# Mutating a nanobody against a DUF4440 domain protein

The starting design was a nanobody (VHH) modelled against a DUF4440 domain-containing protein from an Acidobacteriota bacterium.

Target sequence: MRMTAEDVLRLHTDGFNRALQQQDYAALEEIYSERYMLVRPDGSVLNKEPVLRDLREQGLTFYRIDREAPVIRVFGSAAVLTADSKTTSSRNGKNTHAYVRLVAVYAQEGDAIRLVHFQIPMLPAGTSATPNEAP

Starting nanobody: QVQLVESGGGLVQAGDSLRLSCAASGRTSILSRMGWFRQAPGKERERVASITTSGGDTDYADSVKGRFTISRDNAKRTLYLQMNTLKPEDTAVYYCAALSLYGRRYWGQGTQVTVSS

The two are predicted to dock like this:
Amino acid sequence: MRMTAEDVLRLHTDGFNRALQQQDYAALEEIYSERYMLVRPDGSVLNKEPVLRDLREQGLTFYRIDREAPVIRVFGSAAVLTADSKTTSSRNGKNTHAYVRLVAVYAQEGDAIRLVHFQIPMLPAGTSATPNEAP
Amino acid sequence: QVQLVESGGGLVQAGDSLRLSCAASGRTSILSRMGWFRQAPGKERERVASITTSGGDTDYADSVKGRFTISRDNAKRTLYLQMNTLKPEDTAVYYCAALSLYGRRYWGQGTQVTVSS
């Protein structure tokens, strides 16, 4: 049974991004792997539970994610997604508009495709802000 | 939760046609793709056909192109596989499958198709 780039695209856009924008935490619980790792621009690392707590309880909301045009490369049971994304997020009522480059890795775990890794590389100096906030 | 139940399998002779049905129930609105897989004795499960739930784009394994047609009735939440010009090599357990927007894959229990020569 083979993961396709289209499956990953649909999961990323219509699954993950939509769940973030709609605060659908039950969907996010299904999408994140138990082995999920977020690497932030400052080099810090968060796993699944702290990320979900941040979204659910600590004031982080992503309410617009658009214009990603992702590139997806499939390697058997894993896929690497790279995209340039415009986001609008909020932390405790303060909005941030950002243009970010992201890397996401989706992998097959049993009968599911899960988000296993998310990373926002630090952008070169003098570009748009590189927010430390990430899903 | 999504449940898939296949029907329509049976014993037929080479050259005959069969139509398989798969009834989907539960949270079917989250499905992004549905399809049919099959597994013959001693072989790995293989993809037969798939269809997207948006746009209705289809894909077929080379071995069934021109003979099998996948379709979906949105109102009835039912997936179909029309199998024409059946061959003994099509003998297998046929499984309905669905992929959700959240990455989870669901399987039916399977229905036996046996094509005698």

Every structure and effect reported here came from computer prediction, not measurement. Residues are numbered sequentially along each chain, without an antibody scheme.

The binder's CDR3 loop laid Leu99, Leu101 and Tyr102 against the target's helices, while its Gly103 and Arg105 made backbone hydrogen bonds with target Ile113 and Asp111. In CDR1, Arg33 formed salt bridges with target Glu6 and Asp7, and in CDR2, Ser54 hydrogen-bonded to target Arg10. Framework residues Phe37 and Trp107 met target Met1 and Asp111.

1. The first candidate changed binder Arg105 to Met and outperformed the starting design in silico. Like arginine, methionine lay against target Met1 and Asp111 and made the backbone bond to Asp111, while binder Ser32 gained contact with target Arg10. The position apparently needed no positive charge, and a flexible nonpolar chain may better suit target Met1. This candidate became the baseline.

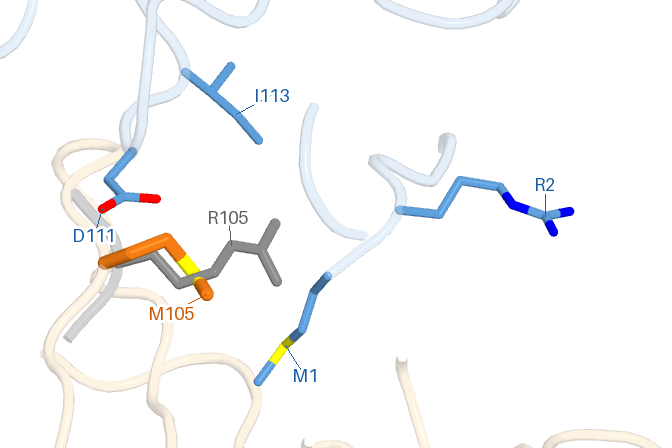
Arg105 to Met beside target Met1, Arg2, Asp111 and Ile113, with the old side chain gray, the new one orange and target residues blue. Only one of the repeated predictions is pictured each time, with dashes for its possible hydrogen bonds; the discussion ignores those that don't recur across predictions.

2. Mutating Leu101 to Gly in CDR3 made the design underperform the baseline by a wide margin. Leucine had rested on target Arg10 and Asp14, whereas glycine only grazed target Leu11 and Gly15. Binder Ser32 and Leu99 also lost their respective contacts with target Arg10 and Ile113. Removing the side chain probably both uncovered the helix and loosened the loop.

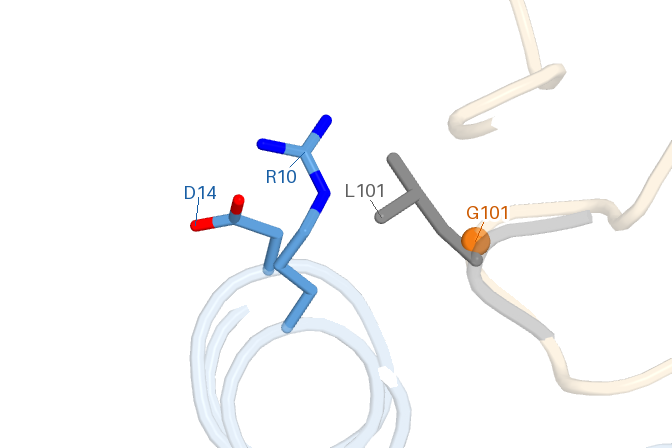
Leu101 to Gly, with target Arg10 and Asp14.

3. A candidate combining Arg33 to Asp, Leu101 to Lys and Tyr102 to Lys underperformed severely, and could not be placed reliably on the target. It put an acid where a salt bridge to target Asp7 had been and charged two nonpolar packing positions. Any of these changes could have been responsible.

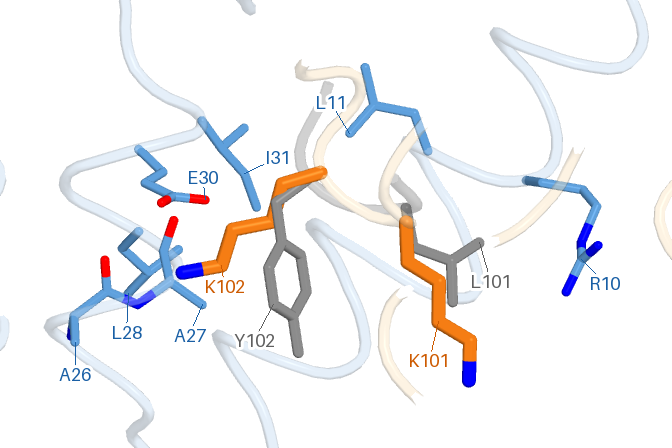
Leu101 to Lys and Tyr102 to Lys, laid onto the baseline pose near target Arg10, Leu11, Ala27, Glu30 and Ile31.

4. Tyr102 to Phe, alone, performed on a par with the baseline. The ring still met target Gly15, Ala27 and Ile31, although contact with target Glu30 disappeared along with the hydroxyl. That polar group therefore seemed to contribute little. The baseline kept tyrosine.

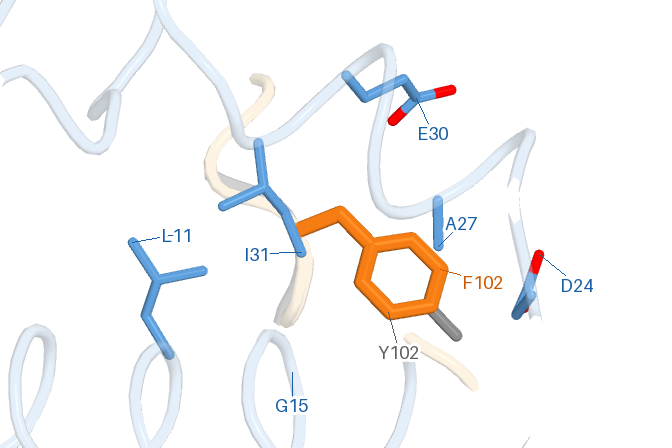
Tyr102 to Phe among target Gly15, Ala27, Glu30 and Ile31.

5. Pairing Asp57 to His in CDR2 with Tyr102 to Met left performance essentially unchanged. Aspartate had sat near the like charge of target Glu6, and histidine hydrogen-bonded to it instead. Methionine retained target Ala27, Glu30 and Ile31 as partners but lost Gly15. A gain may have offset a loss, or both mutations may have been neutral. Neither was kept.

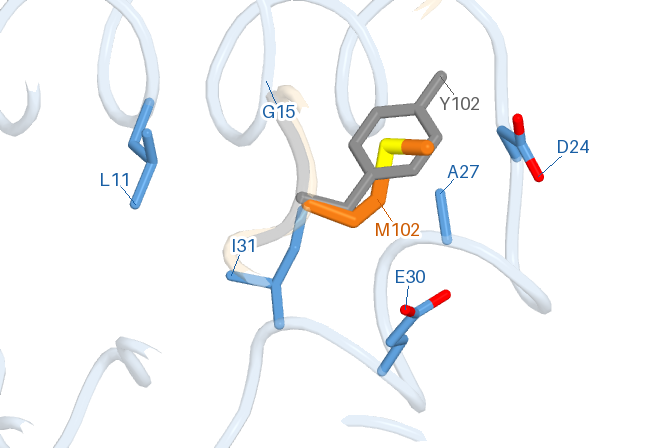
Tyr102 to Met, with target Gly15, Ala27, Glu30 and Ile31.

6. With Arg33 to His in CDR1 and Ala98 to Glu in CDR3, the design underperformed in silico. Histidine still reached target Met1 and Asp7, but a hydrogen bond replaced the salt bridge to Asp7. Glutamate, like alanine, scarcely met target Met1. Binder Thr53 and Ser54 gained contacts with target Arg10 and Glu6, while binder Ser32 left Arg10 and Met105 lost its backbone bond to target Asp111. The missing charge pair was a plausible cause, though neither mutation was tested alone.

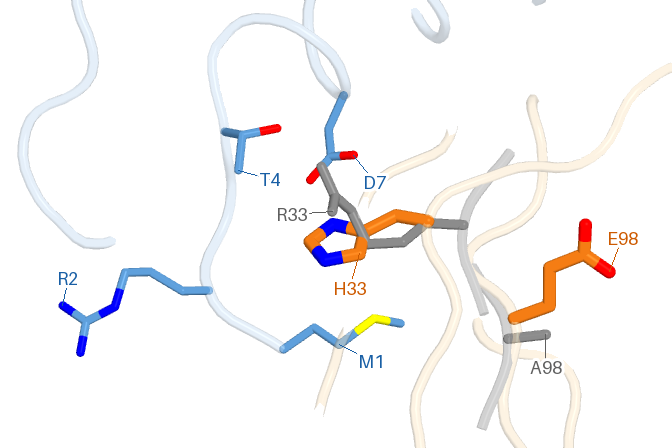
Arg33 to His and Ala98 to Glu, with target Met1, Arg2, Thr4 and Asp7.

7. Ser32 to Ile in CDR1, together with Leu101 to Phe, outperformed the baseline. Serine had lain against target Arg10 alone, and isoleucine extended this to Asp7 and Leu11. Phenylalanine covered target Asp14 and Gly15 in place of Arg10 and Asp14, and binder Leu99 lost contact with target Asp7. Larger nonpolar side chains probably covered the helix more fully, although their contributions could not be separated. Both entered the baseline.

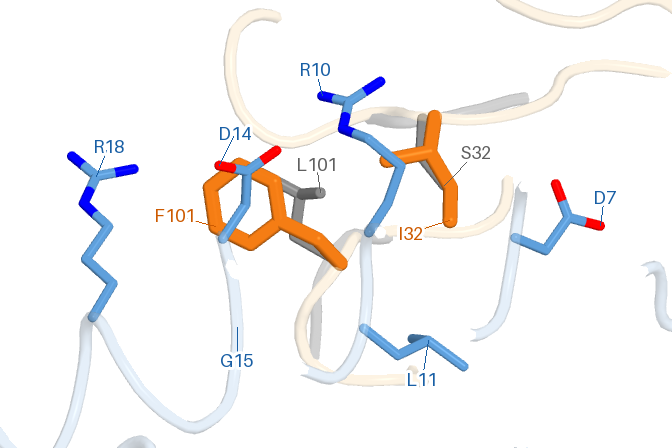
Ser32 to Ile and Leu101 to Phe along target Asp7, Arg10, Leu11, Asp14 and Gly15.

8. Changing Gly55 to Ser in CDR2 made no appreciable difference. Glycine had no consistent partner, and serine merely brushed target Glu6. Binder Arg33 and Ser54 gained hydrogen bonds to the target's Arg2 backbone and Glu6, and binder Leu99 regained target Asp7, but Ile32 lost target Leu11. The added contacts did not amount to an advantage, and the baseline stood.

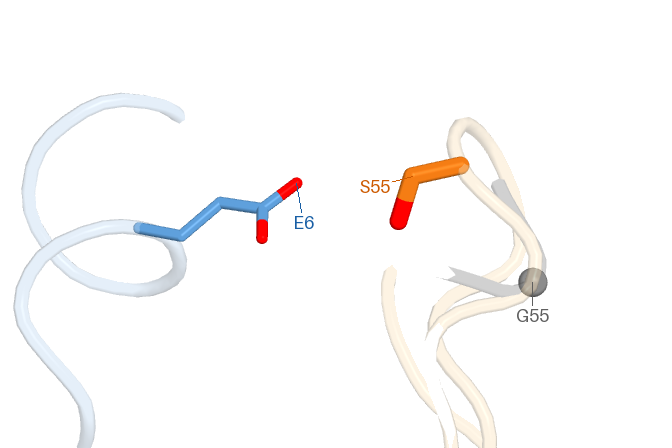
Gly55 to Ser beside target Glu6.

9. Three CDR2 mutations, Thr52 to Ala, Ser54 to Leu and Gly55 to Ser, jointly outperformed the baseline in silico. Position 52 stayed at the fringe of target Glu6. Leu54 settled against target Arg10, where serine had only skimmed Glu6, and Ser55 now hydrogen-bonded to Glu6 through backbone and side chain. Binder Arg33 and Thr53 added hydrogen bonds to target Thr4 and Arg10. Since Ser55 alone had been neutral, its neighbours may have helped to position it. All three were carried forward.

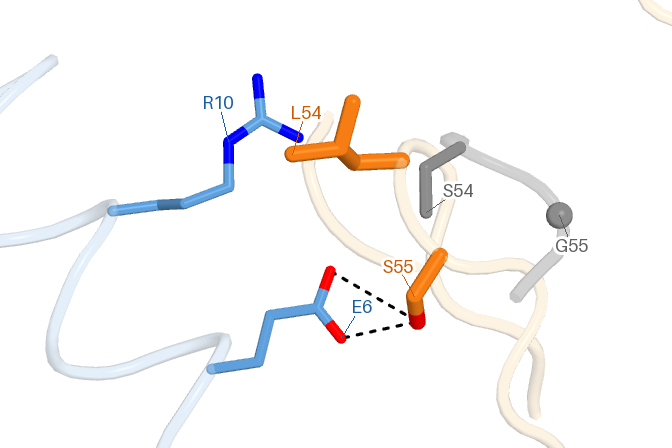
Ser54 to Leu and Gly55 to Ser, with target Glu6 and Arg10.

10. The candidate carrying Phe101 to Trp, Tyr102 to Asn and Gly103 to Asn greatly underperformed the new baseline and gave no dependable pose. The original rings had covered target Asp14, Gly15, Ala27 and Ile31, and glycine had paired with the backbone of target Ile113. Crowding at 101 or 103, or lost nonpolar surface at 102, could each explain the result.

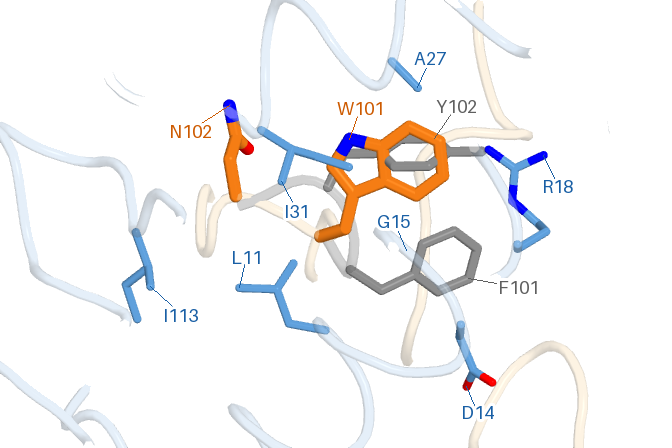
Phe101 to Trp and Tyr102 to Asn, with target Asp14, Gly15, Ala27 and Ile31.

11. Tyr102 to Trp, Gly103 to Asn and Arg104 to Met together underperformed heavily, leaving the binder's placement uncertain. Arg104 had been only marginally in touch with target Glu30 and Asp111. Suspicion thus fell more on the bulkier ring at 102, or on the side chain added where glycine had bonded to target Ile113.

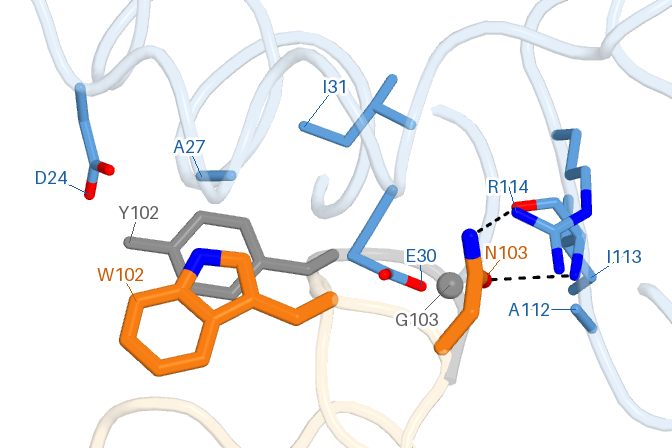
Tyr102 to Trp and Gly103 to Asn near target Ala27, Glu30, Ile31 and Ile113.

12. Combining Ser50 to Gln in CDR2 with Leu99 to Val and Gly103 to Asp caused marked underperformance in silico. No trustworthy complex emerged. In the baseline, Ser50 had hardly reached target Met1, whereas Leu99 and Gly103 both engaged target Ile113. Shortening one and charging the other may have disrupted that attachment to the strand.

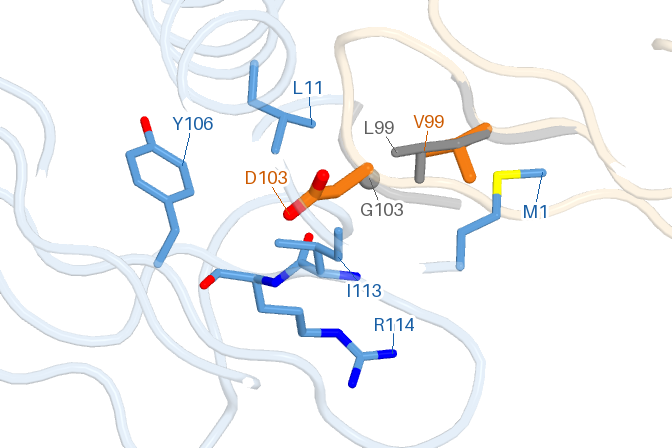
Leu99 to Val and Gly103 to Asp, laid onto the baseline pose near target Met1, Leu11, Tyr106 and Ile113.

13. When Leu31 to Phe in CDR1 accompanied Leu99 to Arg and Gly103 to Tyr, the candidate underperformed by a large margin. Its pose was unresolved. Leu31 had only grazed target Arg10, so the likelier difficulty lay beside target Ile113, where a charged chain replaced leucine and a large ring replaced glycine.

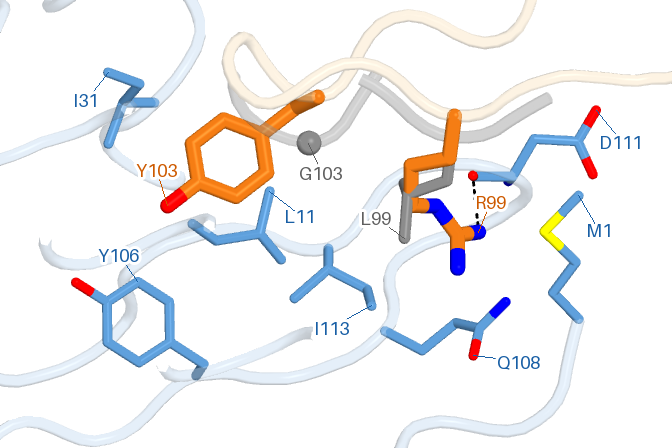
Leu99 to Arg and Gly103 to Tyr, with target Met1, Leu11, Asp111 and Ile113.

14. Leu31 to Ser, Phe101 to Tyr and Gly103 to Glu produced a candidate that strongly underperformed, with no reliable placement. The first mutation altered a marginal contact with target Arg10, and the second added only a hydroxyl to the ring on target Asp14 and Gly15. Losing the glycine opposite target Ile113 was the most plausible cause, though unproven.

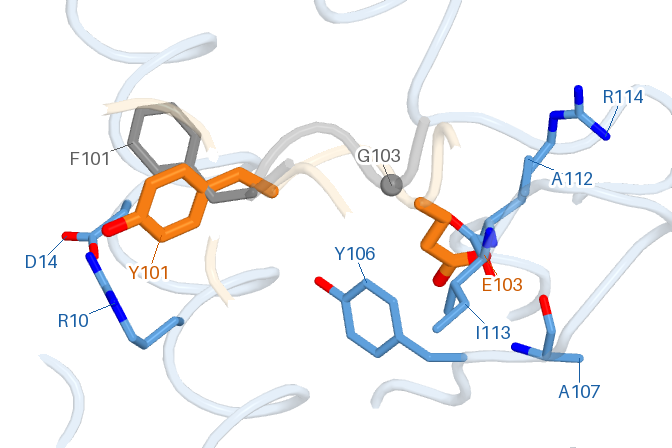
Phe101 to Tyr and Gly103 to Glu, laid onto the baseline pose near target Arg10, Asp14 and Ile113.

15. The single mutation Ala98 to Val roughly matched the baseline. Both side chains made only glancing contact with target Met1, and framework Arg47 lost its packing against that residue. The extra bulk apparently found no useful surface, and alanine stayed.

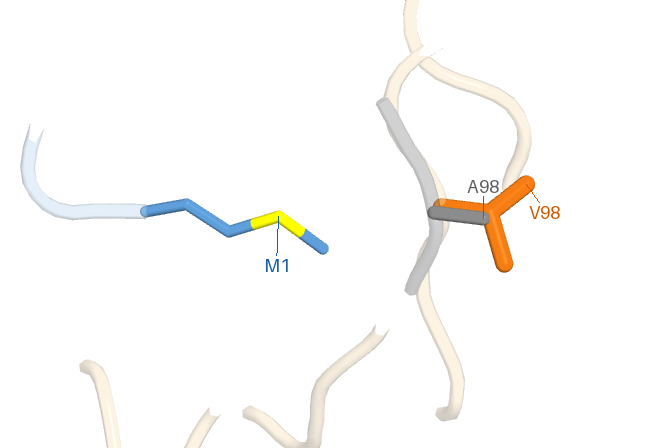
Ala98 to Val beside target Met1.

16. With Leu54 to Val, the design performed about level with the baseline. The shorter chain largely withdrew from target Arg10, and binder Ser55 lost its backbone hydrogen bond to target Glu6. Neither contact therefore seemed essential to the earlier CDR2 gain. Leucine was retained.

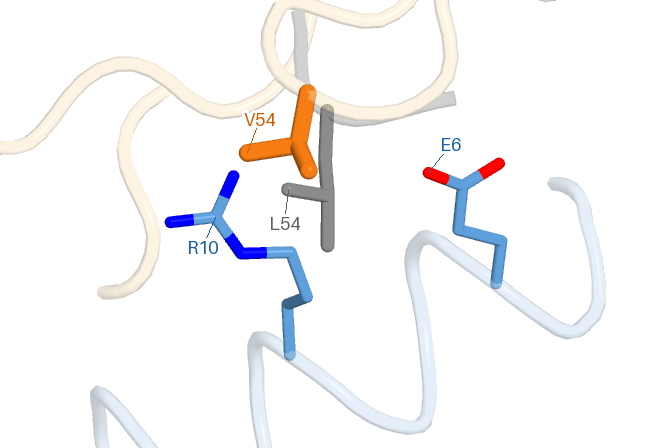
Leu54 to Val, with target Glu6 and Arg10.

The best design overall was candidate 9, which had a confidently predicted interface and far outperformed the starting nanobody in silico. It carried Ser32 to Ile, Thr52 to Ala, Ser54 to Leu, Gly55 to Ser, Leu101 to Phe and Arg105 to Met.

Final nanobody: QVQLVESGGGLVQAGDSLRLSCAASGRTSILIRMGWFRQAPGKERERVASIATLSGDTDYADSVKGRFTISRDNAKRTLYLQMNTLKPEDTAVYYCAALSFYGRMYWGQGTQVTVSS

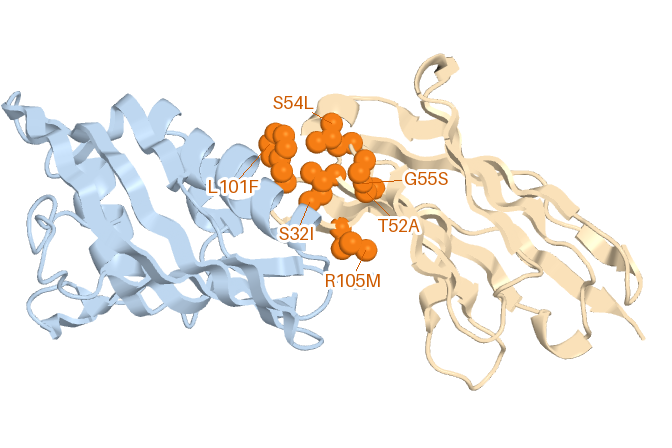
The final complex, with the target pale blue, the binder pale orange and side chains that differ from the start as orange spheres.

The predictions favored a binder that covered the target's first helix, from Asp7 to Gly15, with substantial nonpolar side chains such as Ile32 and Phe101. Around these they favored polar partners: a positive Arg33 for target Asp7, and a CDR2 loop offering hydrogen bonds to target Glu6 and Arg10, with leucine or valine at 54. Binder position 102 suited a largely nonpolar group against target Ala27 and Ile31, with tyrosine and phenylalanine about equal. Toward the target's strand, the preferred arrangement was binder Leu99 and Gly103 against target Ile113, and Met105 against target Met1 and Asp111, with both backbone bonds intact.

The clearest change to avoid was stripping the side chain from binder position 101. Combinations that replaced binder Arg33, or put charges at 99, 101 and 102, were also disfavored. Every candidate lacking Gly103 underperformed greatly, so although that residue was never mutated alone, the predictions favored keeping glycine where the binder's backbone met the target's strand.